# Mutating a nanobody against a flavin-dependent monooxygenase reductase subunit

The target was the reductase subunit of a flavin-dependent monooxygenase from Streptomyces.

Target sequence: MIVRVTGTDVVIEGGDDLTRLHVATALAPDAATQVLCRARVGRLADDGTVLLDLEALRVRASEWDVPDGWGARWQAMIDFAGRKGWLSADGRSVQAHVEWEG

Starting nanobody (numbered sequentially, not by an antibody scheme): QVQLQESGGGLVQAGGSLRLSCTASGRTDSIVLVGWFRQAPGKEREFVATVRWSDGSTDYADSVKGRFTISRDNAKNTVYLQMNSLKPEDTAVYYCAALVEGSSPHGWLKWYWGQGTQVTVSS

This is the structural model for those sequences.
Amino acid sequence: MIVRVTGTDVVIEGGDDLTRLHVATALAPDAATQVLCRARVGRLADDGTVLLDLEALRVRASEWDVPDGWGARWQAMIDFAGRKGWLSADGRSVQAHVEWEG
Amino acid sequence: QVQLQESGGGLVQAGGSLRLSCTASGRTDSIVLVGWFRQAPGKEREFVATVRWSDGSTDYADSVKGRFTISRDNAKNTVYLQMNSLKPEDTAVYYCAALVEGSSPHGWLKWYWGQGTQVTVSS
Repeated sequence: MIVRVTGTDVVIEGGDDLTRLHVATALAPDAATQVLCRARVGRLADDGTVLLDLEALRVRASEWDVPDGWGARWQAMIDFAGRKGWLSADGRSVQAHVEWEG
Repeated sequence: QVQLQESGGGLVQAGGSLRLSCTASGRTDSIVLVGWFRQAPGKEREFVATVRWSDGSTDYADSVKGRFTISRDNAKNTVYLQMNSLKPEDTAVYYCAALVEGSSPHGWLKWYWGQGTQVTVSS
């Protein structure tokens, strides 16, 4: 799954590929932060990663019909992130790297 | 890496039952999810059922709910698919699949696949 931050919105690419998760943007950090905050999807962290809200991502990724078995694969991705220590303390957010395209 | 070996396929009459087995070897401590997919001639591979390794929770395709049951035996690294009330439309090659923790920082998880076992349901 790729979380694409455009100049106006957040778009999910590859929402059925739950073997990876990262943010992609051609925006500068300040602009990307504003779009993420406005969309209520996440925020840029001090280390240059994005802290993504998991429920916001789940809703956007499943906004269209998803394949059968998607929910179990979503939980598998969360389990993995948890074992790596990439979940927030409350388990509601996940840390993801950013591919800067600009 | 992870290797998967399926068994239990065969020919059965409609309304009958079969039990598939899938035994995992290799990096089995890194398995996150195991399940079954199937592919009929001329069709794309489709999801059948999975079991999550952490808590044993299961998920099923709508077309098999109530007829198929997935289960696991962690001591034997084996996953089973009990298939009841079989229909001709269940005819396919059934593949075991495992979702396993990747070794790459860019790939969180990776799918590993068995060679498949043929299930044929005659009318």

Binding was never measured, and every structure and outcome here came from a computational prediction.

Trial 1. His106Glu changed a residue in the binder's CDR3 that only grazed target Arg20 and His97. In this variant, predicted binding was about as strong as in the starting design, which remained the baseline. The glutamate still just brushed Arg20, and the opposite charges formed no salt bridge.

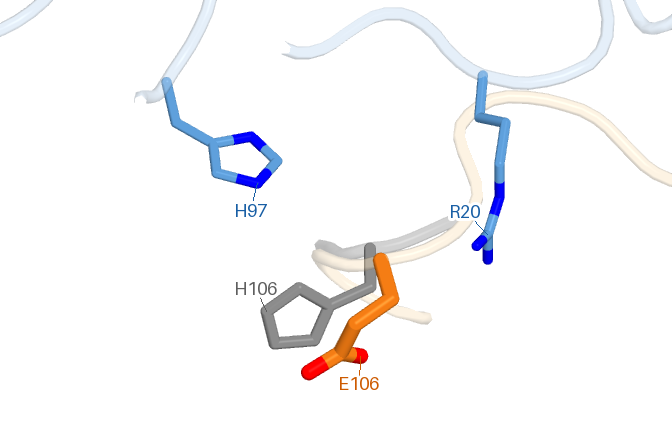
His106Glu beside target Arg20 and His97, with the old side chain in gray, the new one in orange and target residues in blue. Each close-up shows one of several predicted models, with close polar atoms joined by dashes; the description keeps to bonds found in a majority of the models.

Trial 2. Arg52Tyr replaced a CDR2 arginine that lay against target Gln75 and formed a salt bridge with Asp79. The variant was expected to bind on par with the baseline and was not kept. The tyrosine rested on target Ala76 and hydrogen-bonded to Asp79, suggesting that a neutral donor could stand in for the charge.

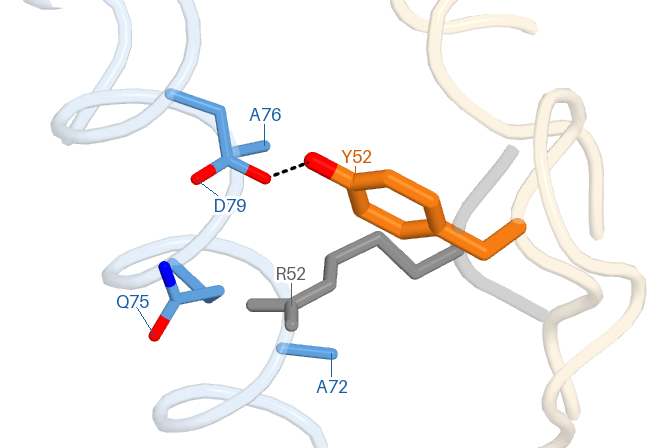
Arg52Tyr with target Ala72, Gln75, Ala76 and Asp79.

Trial 3. Trp108Glu replaced a CDR3 tryptophan that nestled among target Arg20, Leu21, Met77, Phe80, Ala81 and Trp86, its backbone hydrogen-bonded to that of Thr19. Relative to the baseline, the mutation made the nanobody a far poorer predicted binder. No reliable binding geometry emerged, probably because a small, charged side chain could not fill this largely hydrophobic pocket.

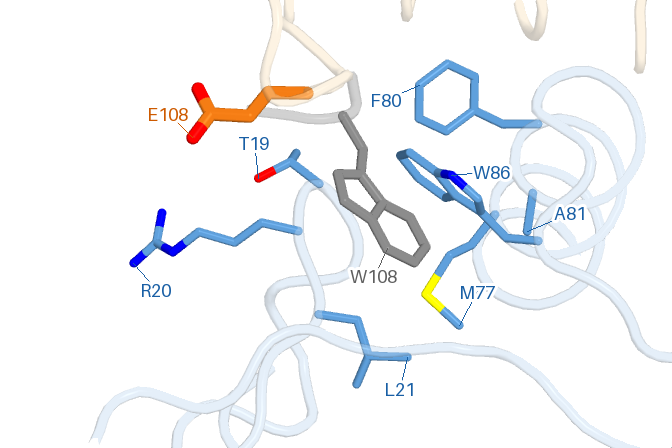
Trp108Glu with target Thr19, Arg20, Leu21, Met77, Phe80, Ala81 and Trp86.

Trial 4. Ser30Ile altered a CDR1 residue with no consistent target contact. The variant was a stronger binder in the prediction and became the baseline. The isoleucine stayed off the target too, but binder Glu101 now leaned on target Arg83, and binder Leu109 on target Ala76. The effect was presumably indirect, perhaps through the shape of the loop.

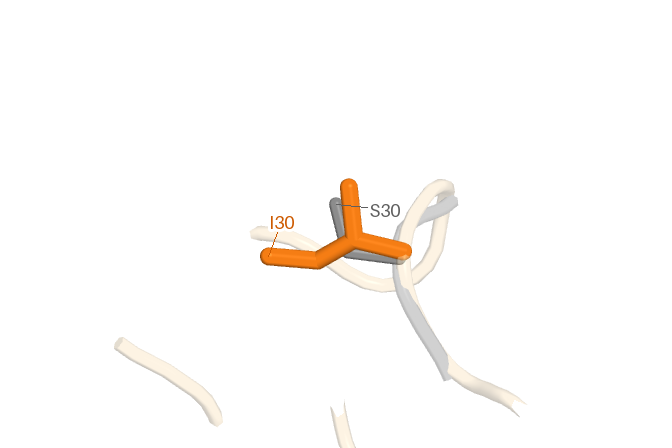
Ser30Ile, with no target residue near enough to draw.

Trial 5. Leu33Tyr+Trp108Asp changed both a CDR1 leucine that skimmed target Ala72, Arg73 and Ala76 and the tryptophan in the hydrophobic pocket. The pair pushed computed binding sharply downward and was dropped. The nanobody could not be placed with confidence. Given trial 3, an acid at position 108 was probably enough to explain this, so the tyrosine could not be judged.

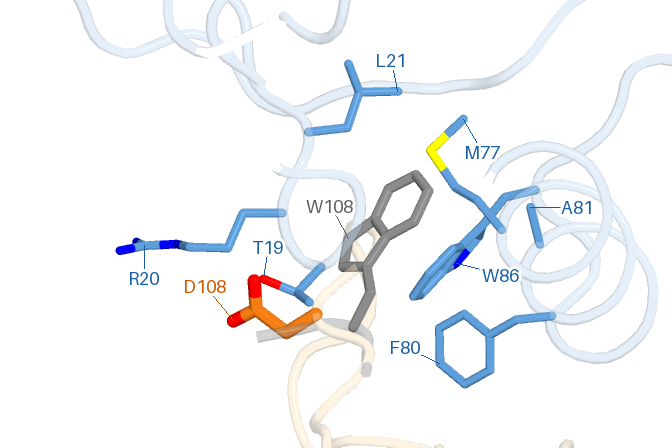
Trp108Asp with target Thr19, Arg20, Leu21, Met77, Phe80, Ala81 and Trp86.

Trial 6. Ser54Gly removed a CDR2 side chain that lightly touched target Asp79 and had hydrogen-bonded to it in the starting design. With this mutation, predicted affinity fell below the baseline. Glycine made no lasting contact, and the packing gained in trial 4 disappeared. Losing the hydroxyl or loosening the loop could each have contributed.

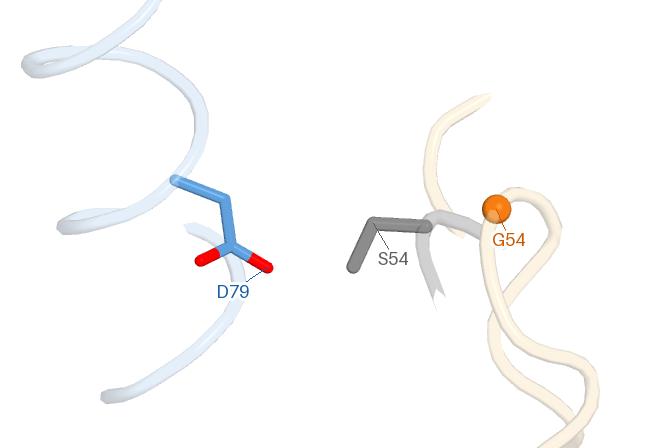
Ser54Gly with target Asp79.

Trial 7. Arg52Thr+Asp59Ile changed the arginine that engaged target Gln75 and Asp79, along with a CDR2 aspartate resting on target Ala72. In this variant, modelled binding was weaker than in the baseline. Binder Ile59 kept the Ala72 contact, whereas Thr52 no longer held onto the target. Threonine may have been too short to reach Asp79, although the two mutations were not separated.

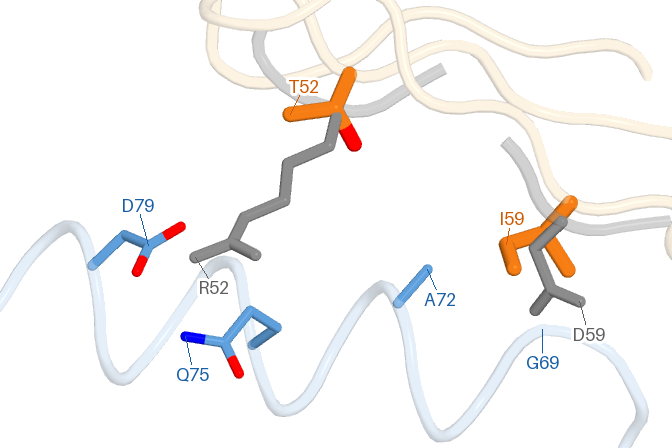
Arg52Thr+Asp59Ile with target Gly69, Ala72, Gln75 and Asp79.

Trial 8. Glu101Asp shortened a CDR3 acid that lay against target Phe80 and Arg83 and formed a salt bridge with the latter. Binding was predicted to be roughly level with the baseline, so glutamate stayed. The aspartate kept Phe80 and paired with target Lys84 instead, suggesting that either basic residue on this helix could serve as a partner.

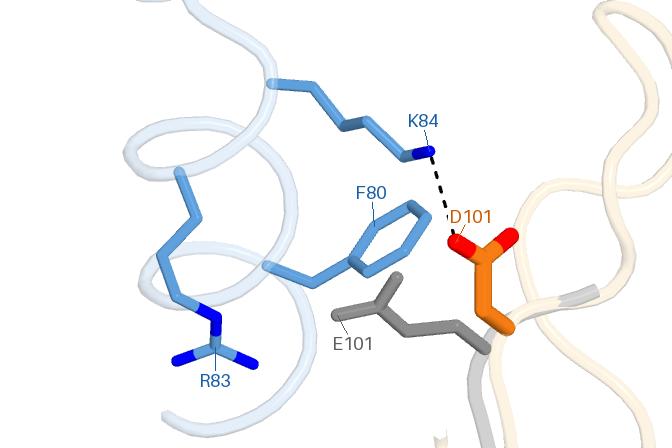
Glu101Asp with target Phe80, Arg83 and Lys84.

Trial 9. Arg52Phe+Leu109Tyr replaced the arginine paired with target Asp79 and a CDR3 leucine that sat against target Thr19, Ala76, Met77 and Phe80, with a backbone hydrogen bond to Thr19. Together they made the nanobody a much poorer predicted binder than the baseline. There was no trustworthy complex to inspect. Tyrosine may have crowded the leucine's site, and a phenylalanine side chain offers Asp79 no hydrogen bond, but neither effect was isolated.

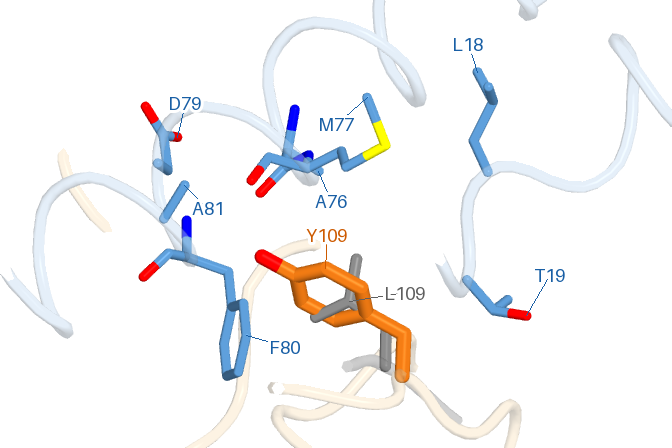
Leu109Tyr laid onto the earlier design's pose, with target Leu18, Thr19, Ala76, Met77, Asp79, Phe80 and Ala81.

Trial 10. His106Glu+Gly107Val changed neighbouring CDR3 residues that grazed target Arg20 and Thr19, respectively. This variant was computed to be a stronger binder and became the baseline. Binder Glu106 still only brushed Arg20, and Val107 lightly touched both target residues, so the contacts explained little. Since His106Glu alone had been neutral, valine was the likelier cause, perhaps by stiffening the backbone just ahead of binder Trp108.

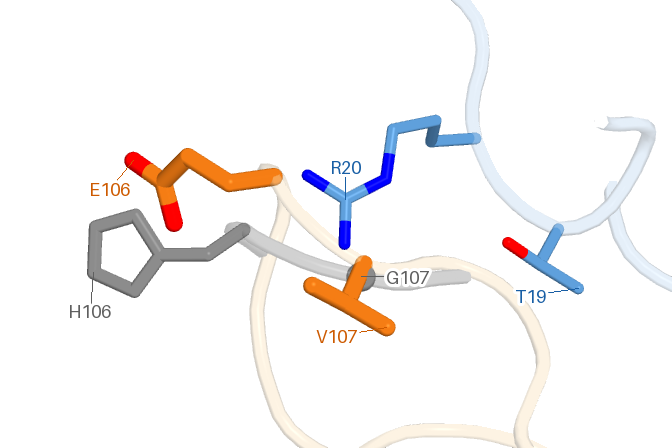
His106Glu+Gly107Val with target Thr19 and Arg20.

Trial 11. Leu33Glu+Pro105Ala changed the CDR1 leucine, by now seated on target Ala72 and Ala76, and a CDR3 proline with no regular target contact. The pair pushed predicted binding downward and was set aside. Binder Ala105 reached target Trp86, but binder Glu33 merely grazed target Arg73, and binder Val32, Arg52 and Glu101 each lost packing. A carboxylate probably suited the alanine patch poorly, though removing the proline may also have mattered.

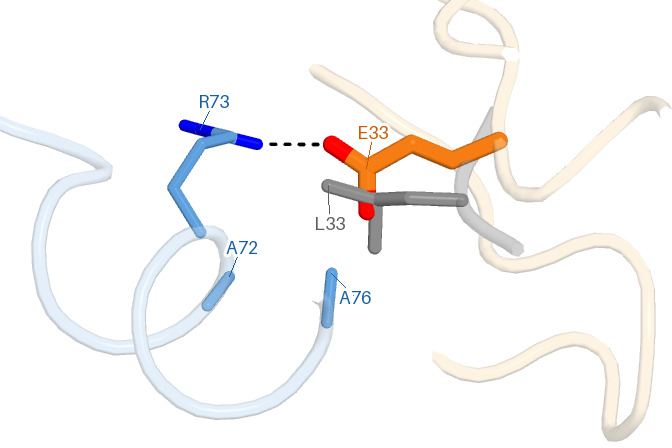
Leu33Glu with target Ala72, Arg73 and Ala76.

Trial 12. Glu106His restored the original residue where the glutamate had been skimming target Arg20. With this reversal, computed affinity held about steady, and the baseline kept Glu106. The histidine made only glancing contact with target Arg20 and His97. The gain from trial 10 thus survived without the glutamate, which pointed to binder Val107 as its source.

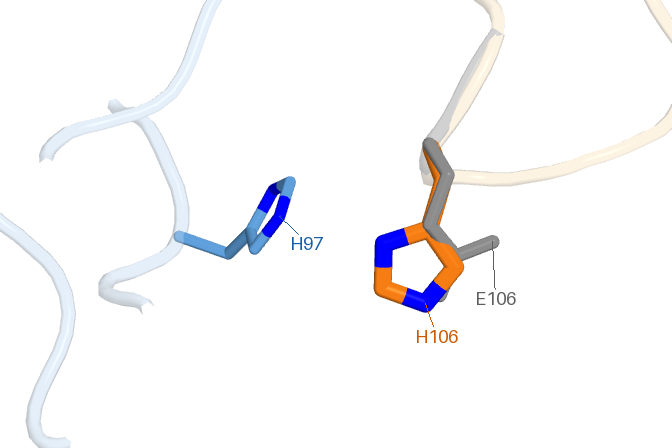
Glu106His with target His97.

Trial 13. Leu109Gly removed the side chain lying among target Thr19, Ala76, Met77 and Phe80. In this variant, predicted binding was far weaker than in the baseline, and no dependable pose was found. The lost hydrophobic packing was the likely cause, and a more flexible backbone may also have undermined the hydrogen bond to Thr19.

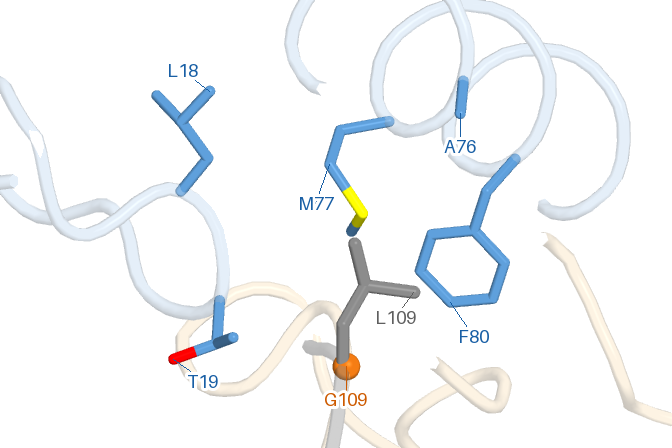
Leu109Gly with target Leu18, Thr19, Ala76, Met77 and Phe80.

Trial 14. Leu33Val shortened the leucine resting on target Ala72 and Ala76. The variant was expected to bind much more weakly than the baseline. Valine scarcely reached Ala76, while binder Arg52 and Glu101 lost their packing against target Gln75 and Arg83, respectively. Hydrophobicity alone was apparently insufficient without leucine's reach and shape. The contacts did not explain why this cost more than the double mutation in trial 11.

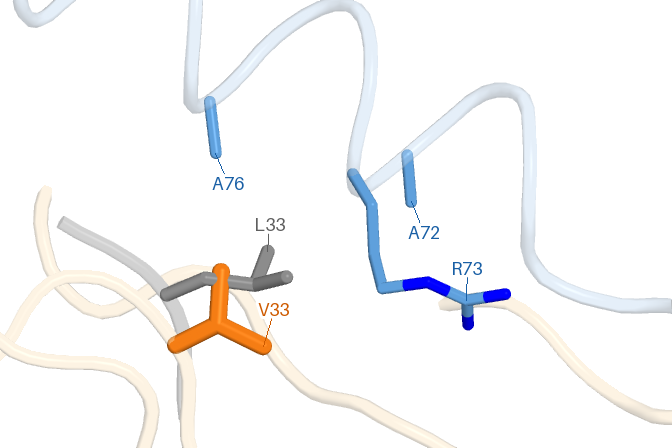
Leu33Val with target Ala72, Arg73 and Ala76.

Trial 15. Val32Phe enlarged a CDR1 residue that sat on target Ala76. The mutation made the nanobody a better predicted binder and was carried into the baseline. The ring lay against target Asp79, Phe80 and Arg83. Binder Asp29 also gained a backbone hydrogen bond to Arg83, and binder Glu101 moved its salt bridge from there to target Lys84. Broader coverage of the helix plausibly accounted for the gain.

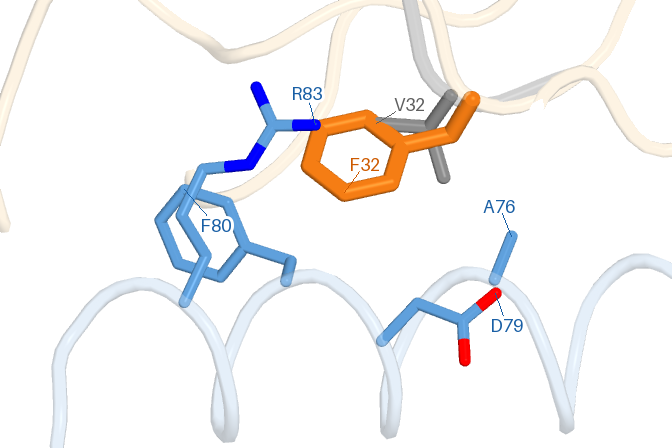
Val32Phe with target Ala76, Asp79, Phe80 and Arg83.

Trial 16. Glu106Gln took the charge off the residue brushing target Arg20. As modelled, the variant was about as effective a binder as the baseline and was not adopted. Glutamine touched Arg20 just as lightly, again suggesting that charge counted for little at this edge of the interface.

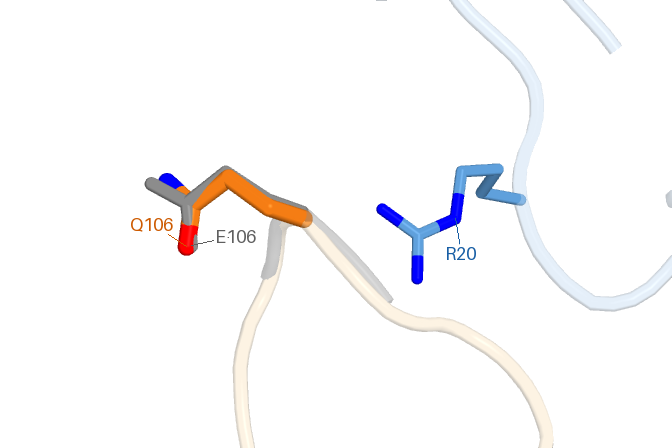
Glu106Gln with target Arg20.

Trial 17. Ile31Leu moved the branch point of a CDR1 side chain that only just reached target Arg83. It pushed predicted binding essentially nowhere, and isoleucine stayed. Leucine made the same marginal contact, which probably gave the target little means of distinguishing them. Binder Trp108 lost its packing against target Arg20 at no evident cost.

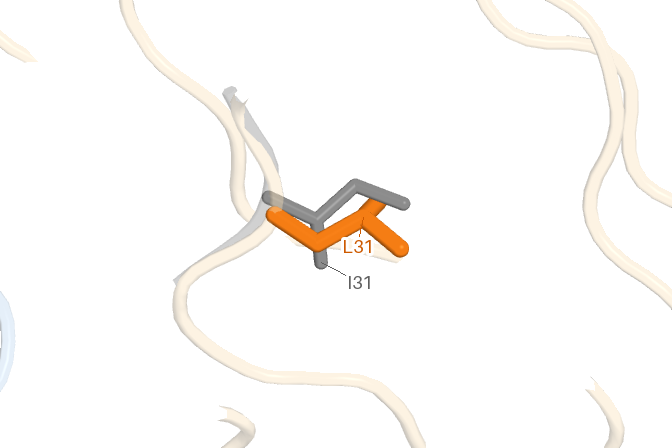
Ile31Leu, with no target residue near enough to draw.

Trial 18. Arg52Asn put a short amide in place of the arginine that met target Gln75 and Asp79. With this mutation, expected affinity held roughly steady, and the baseline was unchanged. Asparagine gave up Gln75 but hydrogen-bonded to Asp79. As with tyrosine, keeping a polar link to that carboxylate seemed to be enough.

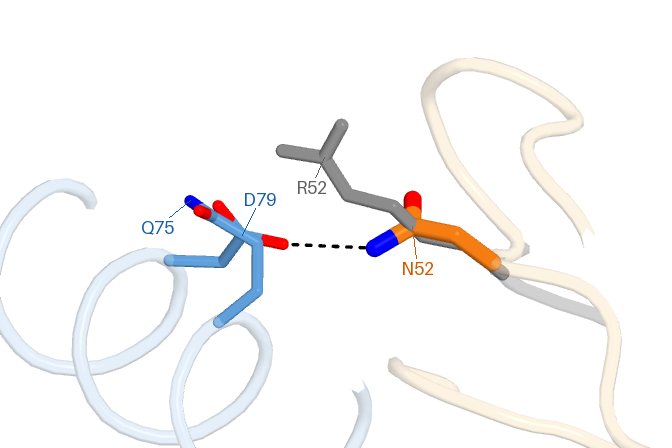
Arg52Asn with target Gln75 and Asp79.

The best design overall was the one from trial 15, Ser30Ile+Val32Phe+His106Glu+Gly107Val. It was predicted to bind far better than the starting nanobody, and its interface was modelled with confidence.

Final sequence: QVQLQESGGGLVQAGGSLRLSCTASGRTDIIFLVGWFRQAPGKEREFVATVRWSDGSTDYADSVKGRFTISRDNAKNTVYLQMNSLKPEDTAVYYCAALVEGSSPEVWLKWYWGQGTQVTVSS

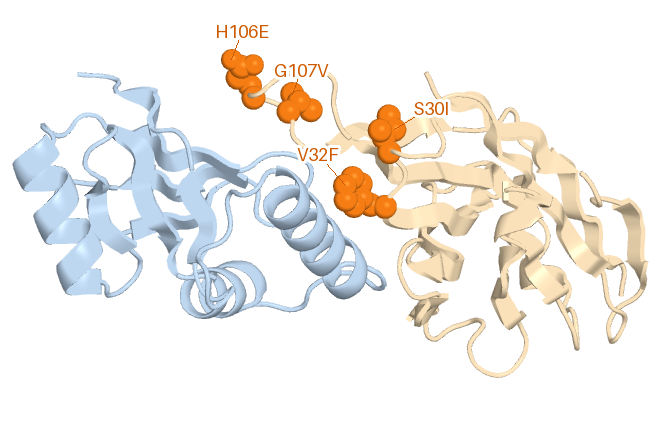
The whole final complex, with the target in pale blue, the binder in pale orange and the side chains that differ from the start as orange spheres.

Above all, the predictions favored a hydrophobic anchor in CDR3. Binder Trp108 filled the pocket lined by target Leu21, Met77, Phe80, Ala81 and Trp86, binder Leu109 packed alongside, and both backbones hydrogen-bonded to target Thr19. In CDR1, they favored an aromatic ring at position 32, over target Asp79, Phe80 and Arg83, and leucine at 33, against target Ala72 and Ala76. Binder Ile30 and Val107 helped with little or no direct contact, possibly by shaping their loops.

The polar positions allowed more choice. Binder position 52 accepted arginine, tyrosine or asparagine, each able to donate a hydrogen bond to target Asp79, and serine was preferred to glycine at 54. Either acid served at 101, facing target Arg83 or Lys84, while 106 took histidine, glutamate or glutamine equally well. The framework contacts around target Asp68 and the packing of binder Trp111 on target Arg73 went untested. The predictions argued most strongly against an acid at binder position 108, glycine at 109 and valine at 33. Tyrosine at 109, glutamate at 33 and threonine or phenylalanine at 52 were also suspect, although each appeared only alongside a second mutation.